The binder covered a surface of its target, a bacterial MobA/MobL family protein, made up of β-strand edges and the largely hydrophobic faces of neighbouring helices and loops. All structures and binding outcomes described here were computed predictions, not measurements.

Target sequence: MAIYHLNASVISRSAGRSVTAAAAYRAAEKIYDERTGQTFDYTRKSGVDATIILAPAHVPDWVNSRALLWNEVEKVEKRKDSQLAREIDLAIPVELNNFQKQKLVSEFVNEQFVELGMVADVAFHH

Starting 65-residue minibinder: MSEDDEGVDEVTVLVYPPSGMKGWDPKYPKPGRVPIDTPKLAEALQKAYEKMTEEDLKEKKKKKE

A model of the two together, with the target as the first chain:
């Protein structure tokens, strides 16, 4: 009865977007991109219920700051065709309440990505 | 229907395999170019949903002693 849709794509610099912009938009935040001097301000965006960064144990403190995390990614990925991140879009059954959705997604993300050593920046939309 | 949930329908995840980032512990595996297998991820999400539903029923039934 529940139907899950999952889409995955690569965020590349050549697609006209930066990962700092993508992170700011998805989290409805303001992020200054240190590499380019651009500011991405989506603080007036609505529809974001929650955000969380999930990362392996013992990561440096800056990993837990969305602005610092994605600015570091933009810094180390110098090529014009750099693959800056993978974007995973999940369609979650509306029958789950907010707590259940966050539990489901956090368990899935931890198992599929974080336990493999990856960092994940998660945003819950309505 | 709960107004607190506001009908959260979509979740987006940005994933970065951090090999080479400054300050990152080099003991972690290098995920490298980890291929994203969309069918496998969708199956894993479905299995996680089924497991969570079973656990939620058990937790809601836990008895006070």
């Amino acid at each position: 009865m529940a139907i899950y849709h999952l889409n995955a794509s690569v965020i590349s610099r050549s697609a006209g977007r930066s990962v700092t912009a993508a992170a700011a938009y998805r989290a409805a935040e303001k992020i200054y991109d240190e590499r380019t001097g651009q500011t991405f301000d989506y603080t007036r965006k609505s529809g974001v219920d929650a955000t969380i960064i999930l990362a392996p144990a013992h990561v440096p403190d800056w990993v837990n700051s969305r602005a610092l995390l994605w600015n570091e990614v933009e810094k180390v990925e110098k090529r014009k065709d750099s693959q800056l991140a993978r974007e995973i879009d999940l369609a979650i059954p509306v029958e789950l309440n907010n707590f259940q959705k966050q539990k489901l997604v956090s368990e899935f993300v931890n198992e599929q990505f974080v336990e493999l050593g990856m960092v994940a920046d998660v945003a819950f939309h309505h | 229907m709960s107004e607190d949930d506001e009908g959260v329908d979509e979740v987006t995840v940005l994933v970065y395999p951090p090999s080479g980032m400054k300050g990152w512990d080099p003991k972690y595996p290098k995920p490298g170019r980890v291929p994203i297998d969309t069918p496998k991820l969708a199956e894993a999400l479905q299995k996680a949903y089924e497991k969570m539903t079973e656990e939620d029923l058990k937790e809601k039934k836990k008895k006070k002693e």

Binder residues 9 to 16 formed a strand whose backbone hydrogen-bonded to target Arg86 through Ile92 on one side and Val119 through His125 on the other. A long binder loop passed over target Trp62 and Met118, and a binder helix lay against target Tyr4, Leu104 and Phe108. Each variant was built on the current lead, initially this design.

Val8Thr changed a binder strand residue that only grazed target Ile92. The variant brought neither gain nor loss in predicted binding. Thr8 hydrogen-bonded to target Asp49 and Lys101 and rested against Phe124, but such bonds may have done little more than replace those to water.

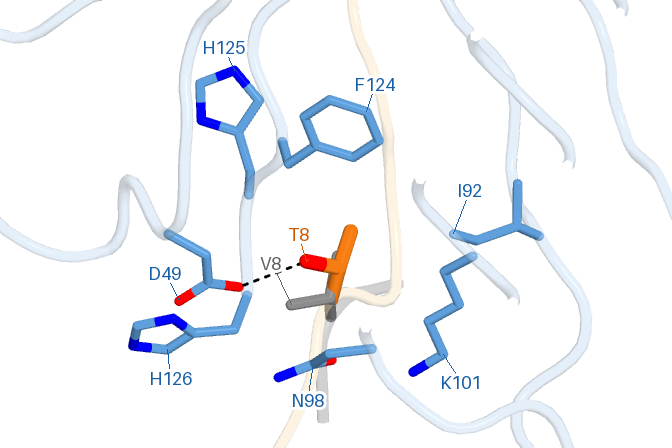
Val8Thr near target Asp49, Lys101 and Phe124, with the old side chain gray, the new one orange and target residues blue. Only one of the repeated predictions is pictured each time, with dashes for its possible hydrogen bonds; the text follows the consensus of the predictions, so the two can differ.

Gly7Asn, Asp9Glu, Trp24Leu and Thr38Val came together. In the binder, Gly7 had no stable partner, Asp9 paired with the backbone of target Ile92, loop residue Trp24 lay against target Pro56, Val59, Val63 and Val119, and helix residue Thr38 met target Leu6. Relative to the current lead, the changes made an equivalent predicted binder. Asn7 reached target Val94 and Glu9 added His126, whereas the smaller Leu24 kept only Val59, so gains and losses may have cancelled.

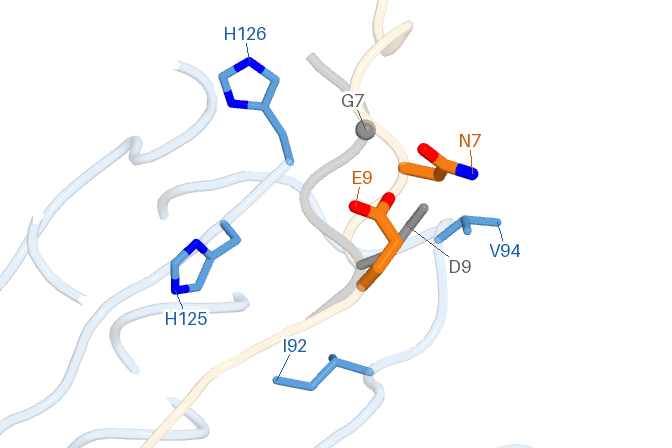
Asp9Glu and Gly7Asn beside target Ile92, Val94 and His126.

Gln46Ile and Asp56Thr altered the binder helix, where Gln46 touched target Tyr4 and Asp56 hydrogen-bonded to target Gln100. Predicted binding persisted unchanged. Ile46 still met the tyrosine, while Thr56 lost the hydrogen bond, which suggested that this bond contributed little.

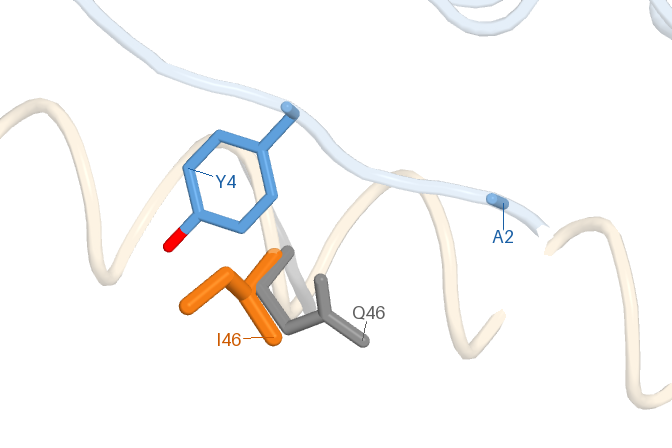
Gln46Ile beside target Ala2 and Tyr4.

Val13Ile enlarged a binder strand residue that paired with the backbone of target Ile88 and sat against Val109 and Val122. The variant was predicted to perform on par with the current lead. Ile13 added packing against target Ile88 and Leu90; the pocket apparently had room for another methyl group without needing it.

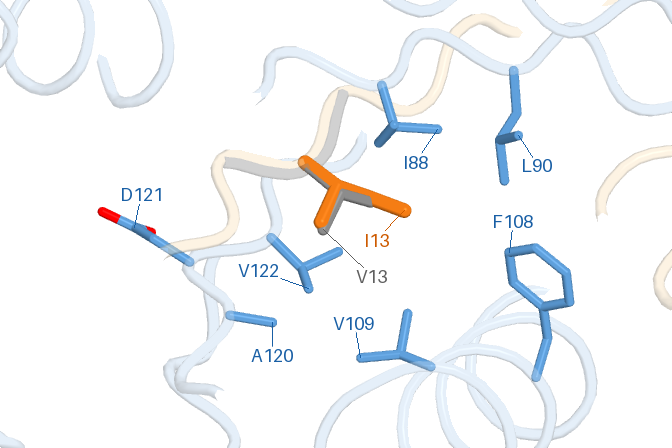
Val13Ile among target Ile88, Leu90, Val109 and Val122.

Glu6Gln and Val34Leu fell in binder loops. Glu6 had no lasting contact, while Val34 touched target Met118 and bonded through its backbone to target Arg86. The pair had a neutral influence on modelled binding. Gln6 stayed free and Leu34 kept the same partners, as might be expected when one aliphatic side chain replaces another.

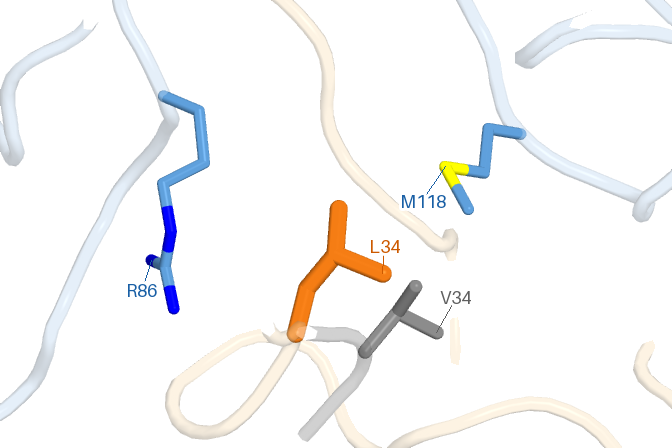
Val34Leu beside target Arg86 and Met118.

Glu10Arg reversed the charge of a binder strand residue that lay near the like-charged target Asp89 and paired with the backbone of His125. The complex was predicted to form as readily as before. Arg10 kept the backbone bond and also leaned on target His125. Any repulsion between the acids had probably been minor.

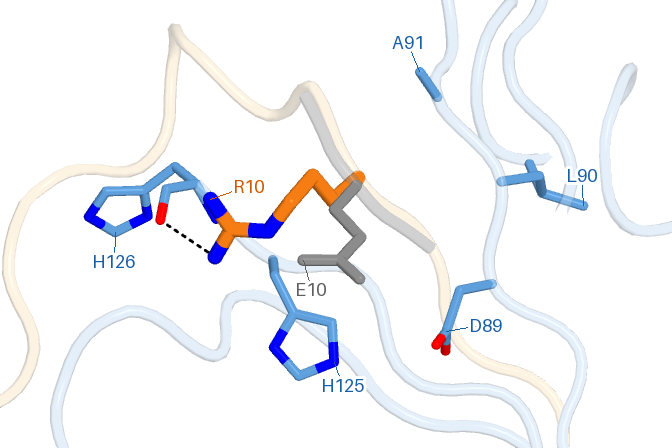
Glu10Arg near target Asp89 and His125.

Lys22Pro changed a binder loop residue that brushed target Trp62 and Glu72, and the accompanying Tyr49Val removed a helix side chain lying against target Ala2, Tyr4, Leu96 and Leu104. The prediction showed no gain and no loss. Pro22 remained peripheral, and Val49 touched target Tyr4 and Pro93. Contacts shifted elsewhere too, perhaps offsetting the missing ring.

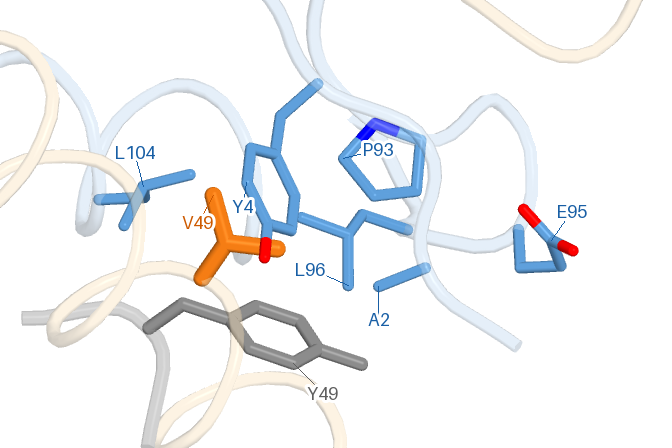
Tyr49Val among target Tyr4, Pro93, Leu96 and Leu104.

Asp5Ala and Glu6Asp altered residues near the binder's N-terminus that had no stable hold on the target. They yielded a binder predicted to be equivalent to the current lead. Neither new residue engaged the target, the likely reason that removing a charge and shortening a side chain made no difference.

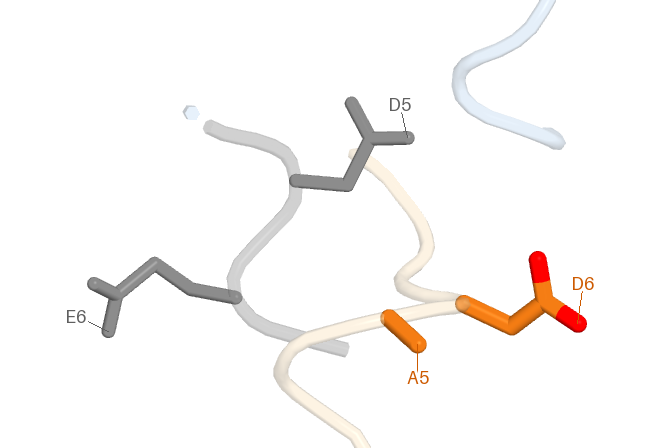
Asp5Ala and Glu6Asp, with the old binder overlaid on the new pose and no target residue close enough to draw.

Tyr16His was combined with Asp56Glu. Binder Tyr16, ending the strand, nestled among target Trp70, Val73, Glu77 and Leu84 and hydrogen-bonded to Glu77 and the Val119 backbone; binder Asp56 bonded to target Gln100. Computed binding held level. His16 kept the tyrosine's contacts and added a bond to the target Leu84 backbone, while Glu56 retained Gln100. Histidine, also a polar aromatic residue, seemed able to do the same job.

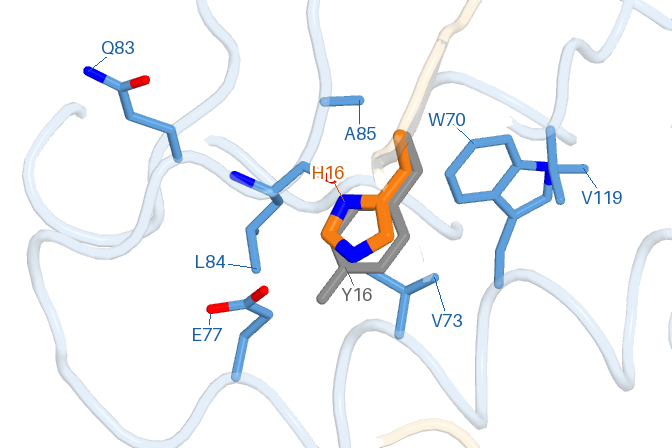
Tyr16His among target Trp70, Val73, Glu77 and Leu84.

Pro35Ala replaced a binder loop residue with no persistent target contact. In the prediction, the variant matched the current lead. Ala35 was likewise unengaged, and the bond from binder Asp56 to target Gln100 disappeared. The loop apparently did not depend on proline's rigidity here.

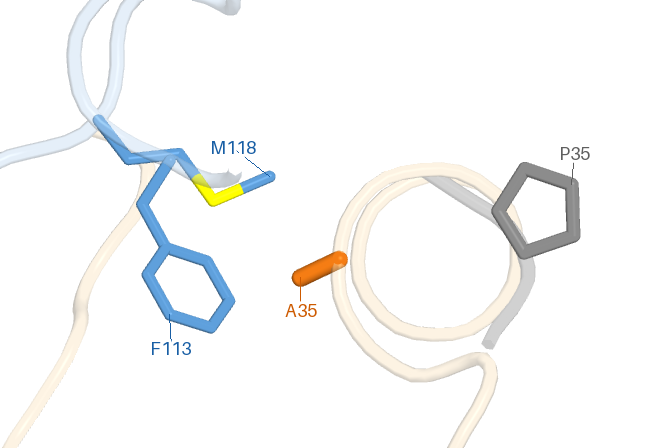
Pro35Ala near target Phe113 and Met118, with the old binder overlaid on the new pose.

Val15Ile and Met52Ile changed the binder's strand and helix. Val15 paired with the backbone of target Arg86 and touched Phe113 and Met118, while Met52 lay against target Leu96, Gln100 and Leu104. Their joint influence on predicted binding was neutral. Ile15 additionally reached target Ile88, and Ile52 exchanged Leu96 for Lys103. The helix also lost contacts elsewhere, possibly offsetting fuller packing along the strand.

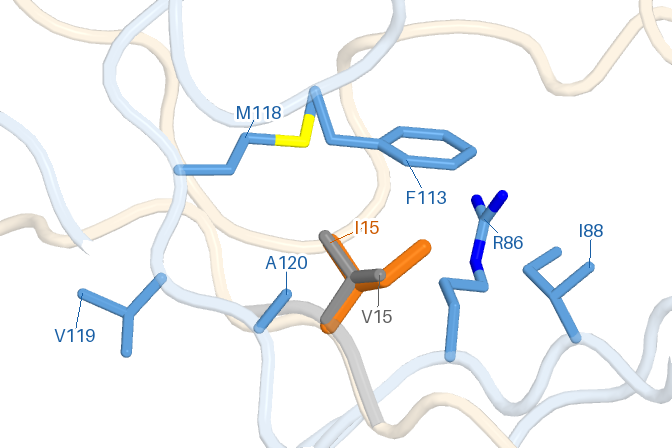
Val15Ile among target Arg86, Ile88, Phe113 and Met118.

Gln46His and Glu55Asn affected binder helix residues that respectively rested on target Tyr4 and skimmed target Lys103. The complex was expected to form just as readily. His46 stayed on the tyrosine and Asn55 had no regular partner, suggesting that neither position demanded particular chemistry.

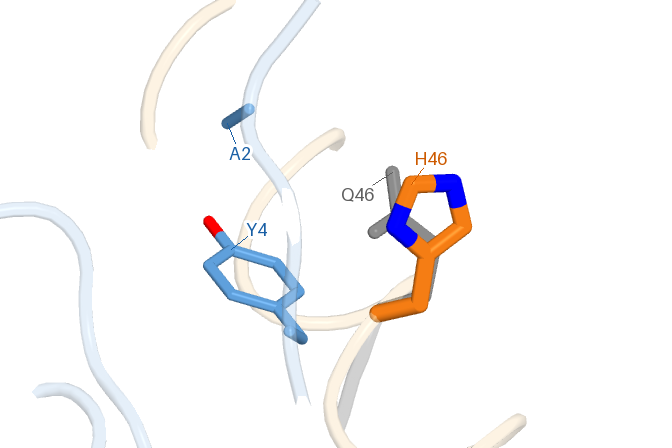
Gln46His beside target Ala2 and Tyr4.

Asp5Tyr, Glu6Lys, Met21Leu and Leu45Val were introduced together. Binder Asp5 and Glu6 were unengaged, loop residue Met21 touched target Trp62 and Glu72, and helix residue Leu45 sat among target Tyr4, Leu90, Leu104 and Phe108. The variant neither gained nor lost predicted affinity. Leu21 added target Val73 and Val76, Val45 kept the same partners, and Tyr5 and Lys6 remained free. Better loop packing may have been balanced by the smaller valine filling its site less well.

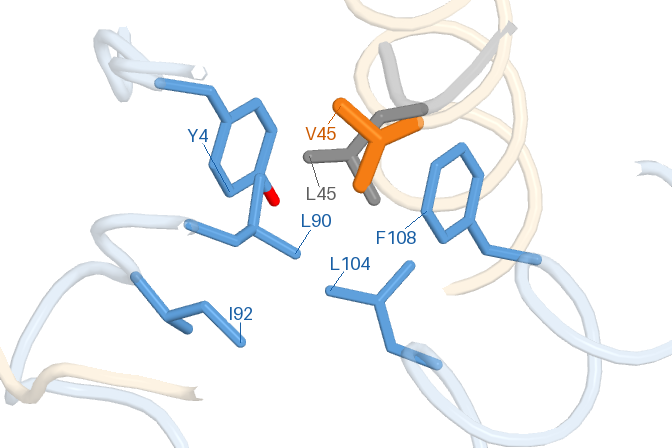
Leu45Val among target Tyr4, Leu90, Leu104 and Phe108.

Asp56Asn removed the charge from the binder helix residue that hydrogen-bonded to target Gln100. The resulting binder was modelled as equivalent to the current lead. Asn56 made only glancing contact with that glutamine, again implying that the bond was dispensable.

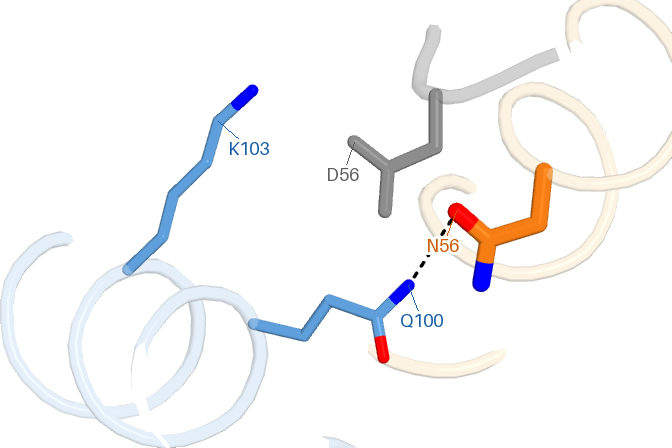
Asp56Asn near target Gln100 and Lys103.

Asp4Ile, Val8Thr, Arg33Trp and Ala48Val formed the next variant. Binder loop residues Asp4 and Arg33 had no stable contacts, Val8 grazed target Ile92, and helix residue Ala48 scarcely reached target Leu104. Predicted binding improved, and the variant became the current lead. Trp33 lay against target Gln83, Ala85 and Arg86, and Val48 against target Leu104 and Glu107, while Ile4 and Thr8 found no steady partner. Since Val8Thr alone had been neutral, the broad indole and the larger helix side chain were plausible contributors, although neither was tested separately.

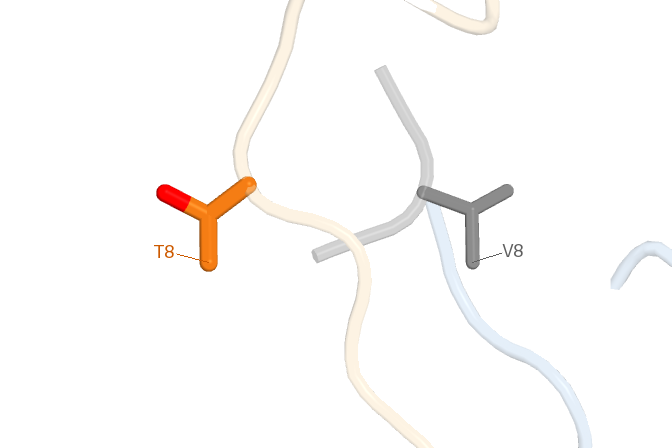
Val8Thr, with the old binder overlaid on the new pose and no target residue close enough to draw.

Glu10Pro and Val15Ile both lay in the binder strand. In the current lead, Glu10 paired with the backbone of target His125, while Val15 paired with target Arg86 and packed against it, Phe113, Met118 and Ala120. The variant was predicted to outperform the current lead and replaced it. Pro10 kept the backbone bond, which proline can accept through its carbonyl, and rested on target His125. Ile15 lost target Met118, while binder Val34 gained target Phe113 and Leu116. Proline may have stiffened the strand in a suitable shape, something the neutral Glu10Arg would not have done, but its share could not be separated from that of Ile15.

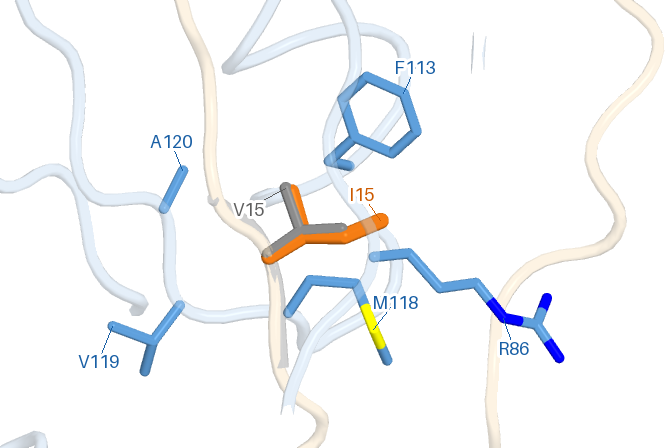
Val15Ile among target Arg86, Phe113, Met118 and Ala120.

Asp9Leu, Tyr16Leu, Gln46Leu and Asp56Asn were then combined. Binder Asp9 now formed a salt bridge with target Lys101 and touched Val94 and His126, and binder Tyr16 still hydrogen-bonded to target Glu77 beside Trp70, Val73 and Leu84. Gln46 only brushed target Ala2 and Ile3, as Asp56 did target Gln100. The changes disfavored predicted binding and were dropped. Leu9 and Leu16 preserved their backbone bonds but lost the salt bridge and the Glu77 bond; Leu16 met target Leu69 and Val119 instead of Leu84, and Leu46 touched target Tyr4. Depriving charged target residues of polar partners was a likely cost, though no single change could be blamed.

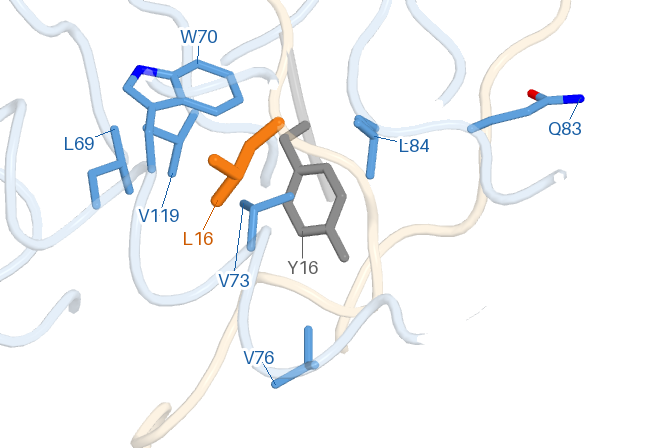
Tyr16Leu among target Leu69, Trp70, Val73 and Val119.

Leu41Ile and Leu45Met altered the binder helix, where Leu41 contacted target Leu6, Phe108, Gln112 and Phe113, and Leu45 contacted target Leu104 and Phe108. The complex was predicted to form less readily, so the current lead stood. Ile41 lost target Gln112, whereas Met45 added target Tyr4 and Leu90. The contacts alone did not explain the decline; β-branched isoleucine may have suited the helix less well, or flexible methionine may have been costlier to immobilize.

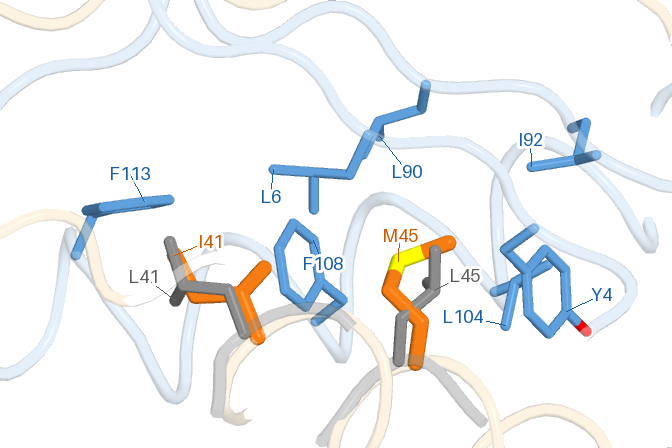
Leu45Met and Leu41Ile among target Tyr4, Leu6, Leu104, Phe108 and Phe113.

Met21Leu changed a binder loop residue that by now lay against target Trp62, Leu69, Glu72 and Val73. The variant was predicted to bind better and was kept. Leu21 retained all these partners except Leu69, while binder Pro18 and Trp24 gained target Val59 and binder Ile15 gained target Met118. The less flexible leucine may have helped seat the loop. It had brought no net gain alongside Asp5Tyr, Glu6Lys and Leu45Val, so its benefit was presumably masked there or depended on the changes adopted since.

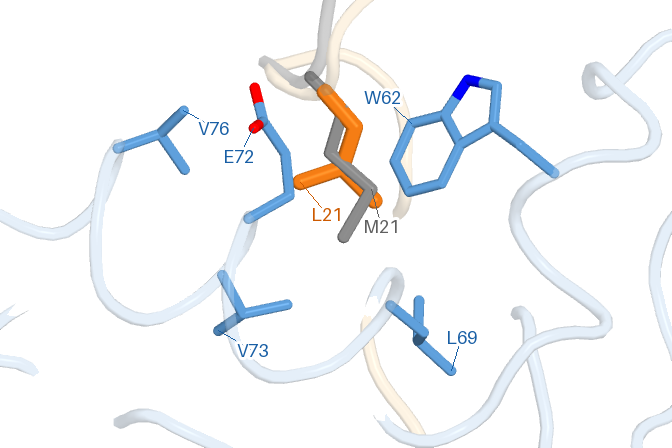
Met21Leu among target Trp62, Leu69, Glu72 and Val73.

This variant was the best overall, with far better predicted binding than the starting design. It carried Asp4Ile, Val8Thr, Glu10Pro, Val15Ile, Met21Leu, Arg33Trp and Ala48Val, and its interface was modelled with confidence.

Final sequence: MSEIDEGTDPVTVLIYPPSGLKGWDPKYPKPGWVPIDTPKLAEALQKVYEKMTEEDLKEKKKKKE

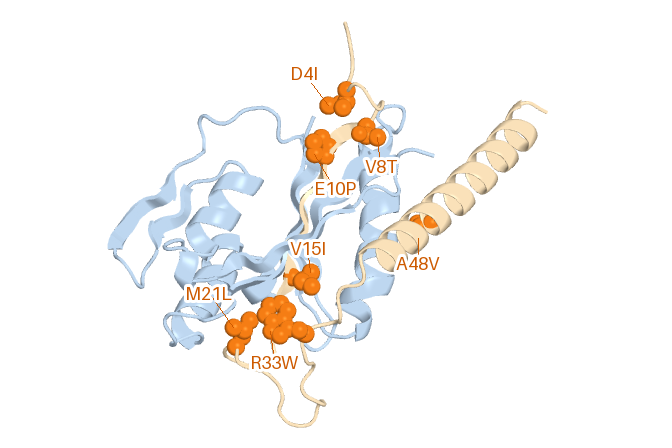
The whole final complex, with the target pale blue, the binder pale orange and side chains that differ from the start as orange spheres.

The predictions favored a binder whose residues 9 to 16 paired with both target strands, with aliphatic side chains at 11, 13, 14 and 15 against target residues such as Leu90, Val109, Trp70 and Phe113. The best design kept an acid at binder position 9 for target Lys101 and a hydrogen-bonding ring at 16 for target Glu77. Leucine was preferred at binder position 21, beside target Trp62 and Val73. Proline at 10 with isoleucine at 15, and tryptophan at 33 with valine at 48, were favored as parts of combinations. On the binder helix, leucines at 41 and 45 suited the patch around target Phe108.

The predictions argued against the combination that put leucines at binder positions 9 and 16, and against pairing isoleucine at 41 with methionine at 45. Changes at binder positions 5, 6, 35, 46, 55 and 56 offered no evident benefit, and added contacts alone did not reliably raise predicted affinity.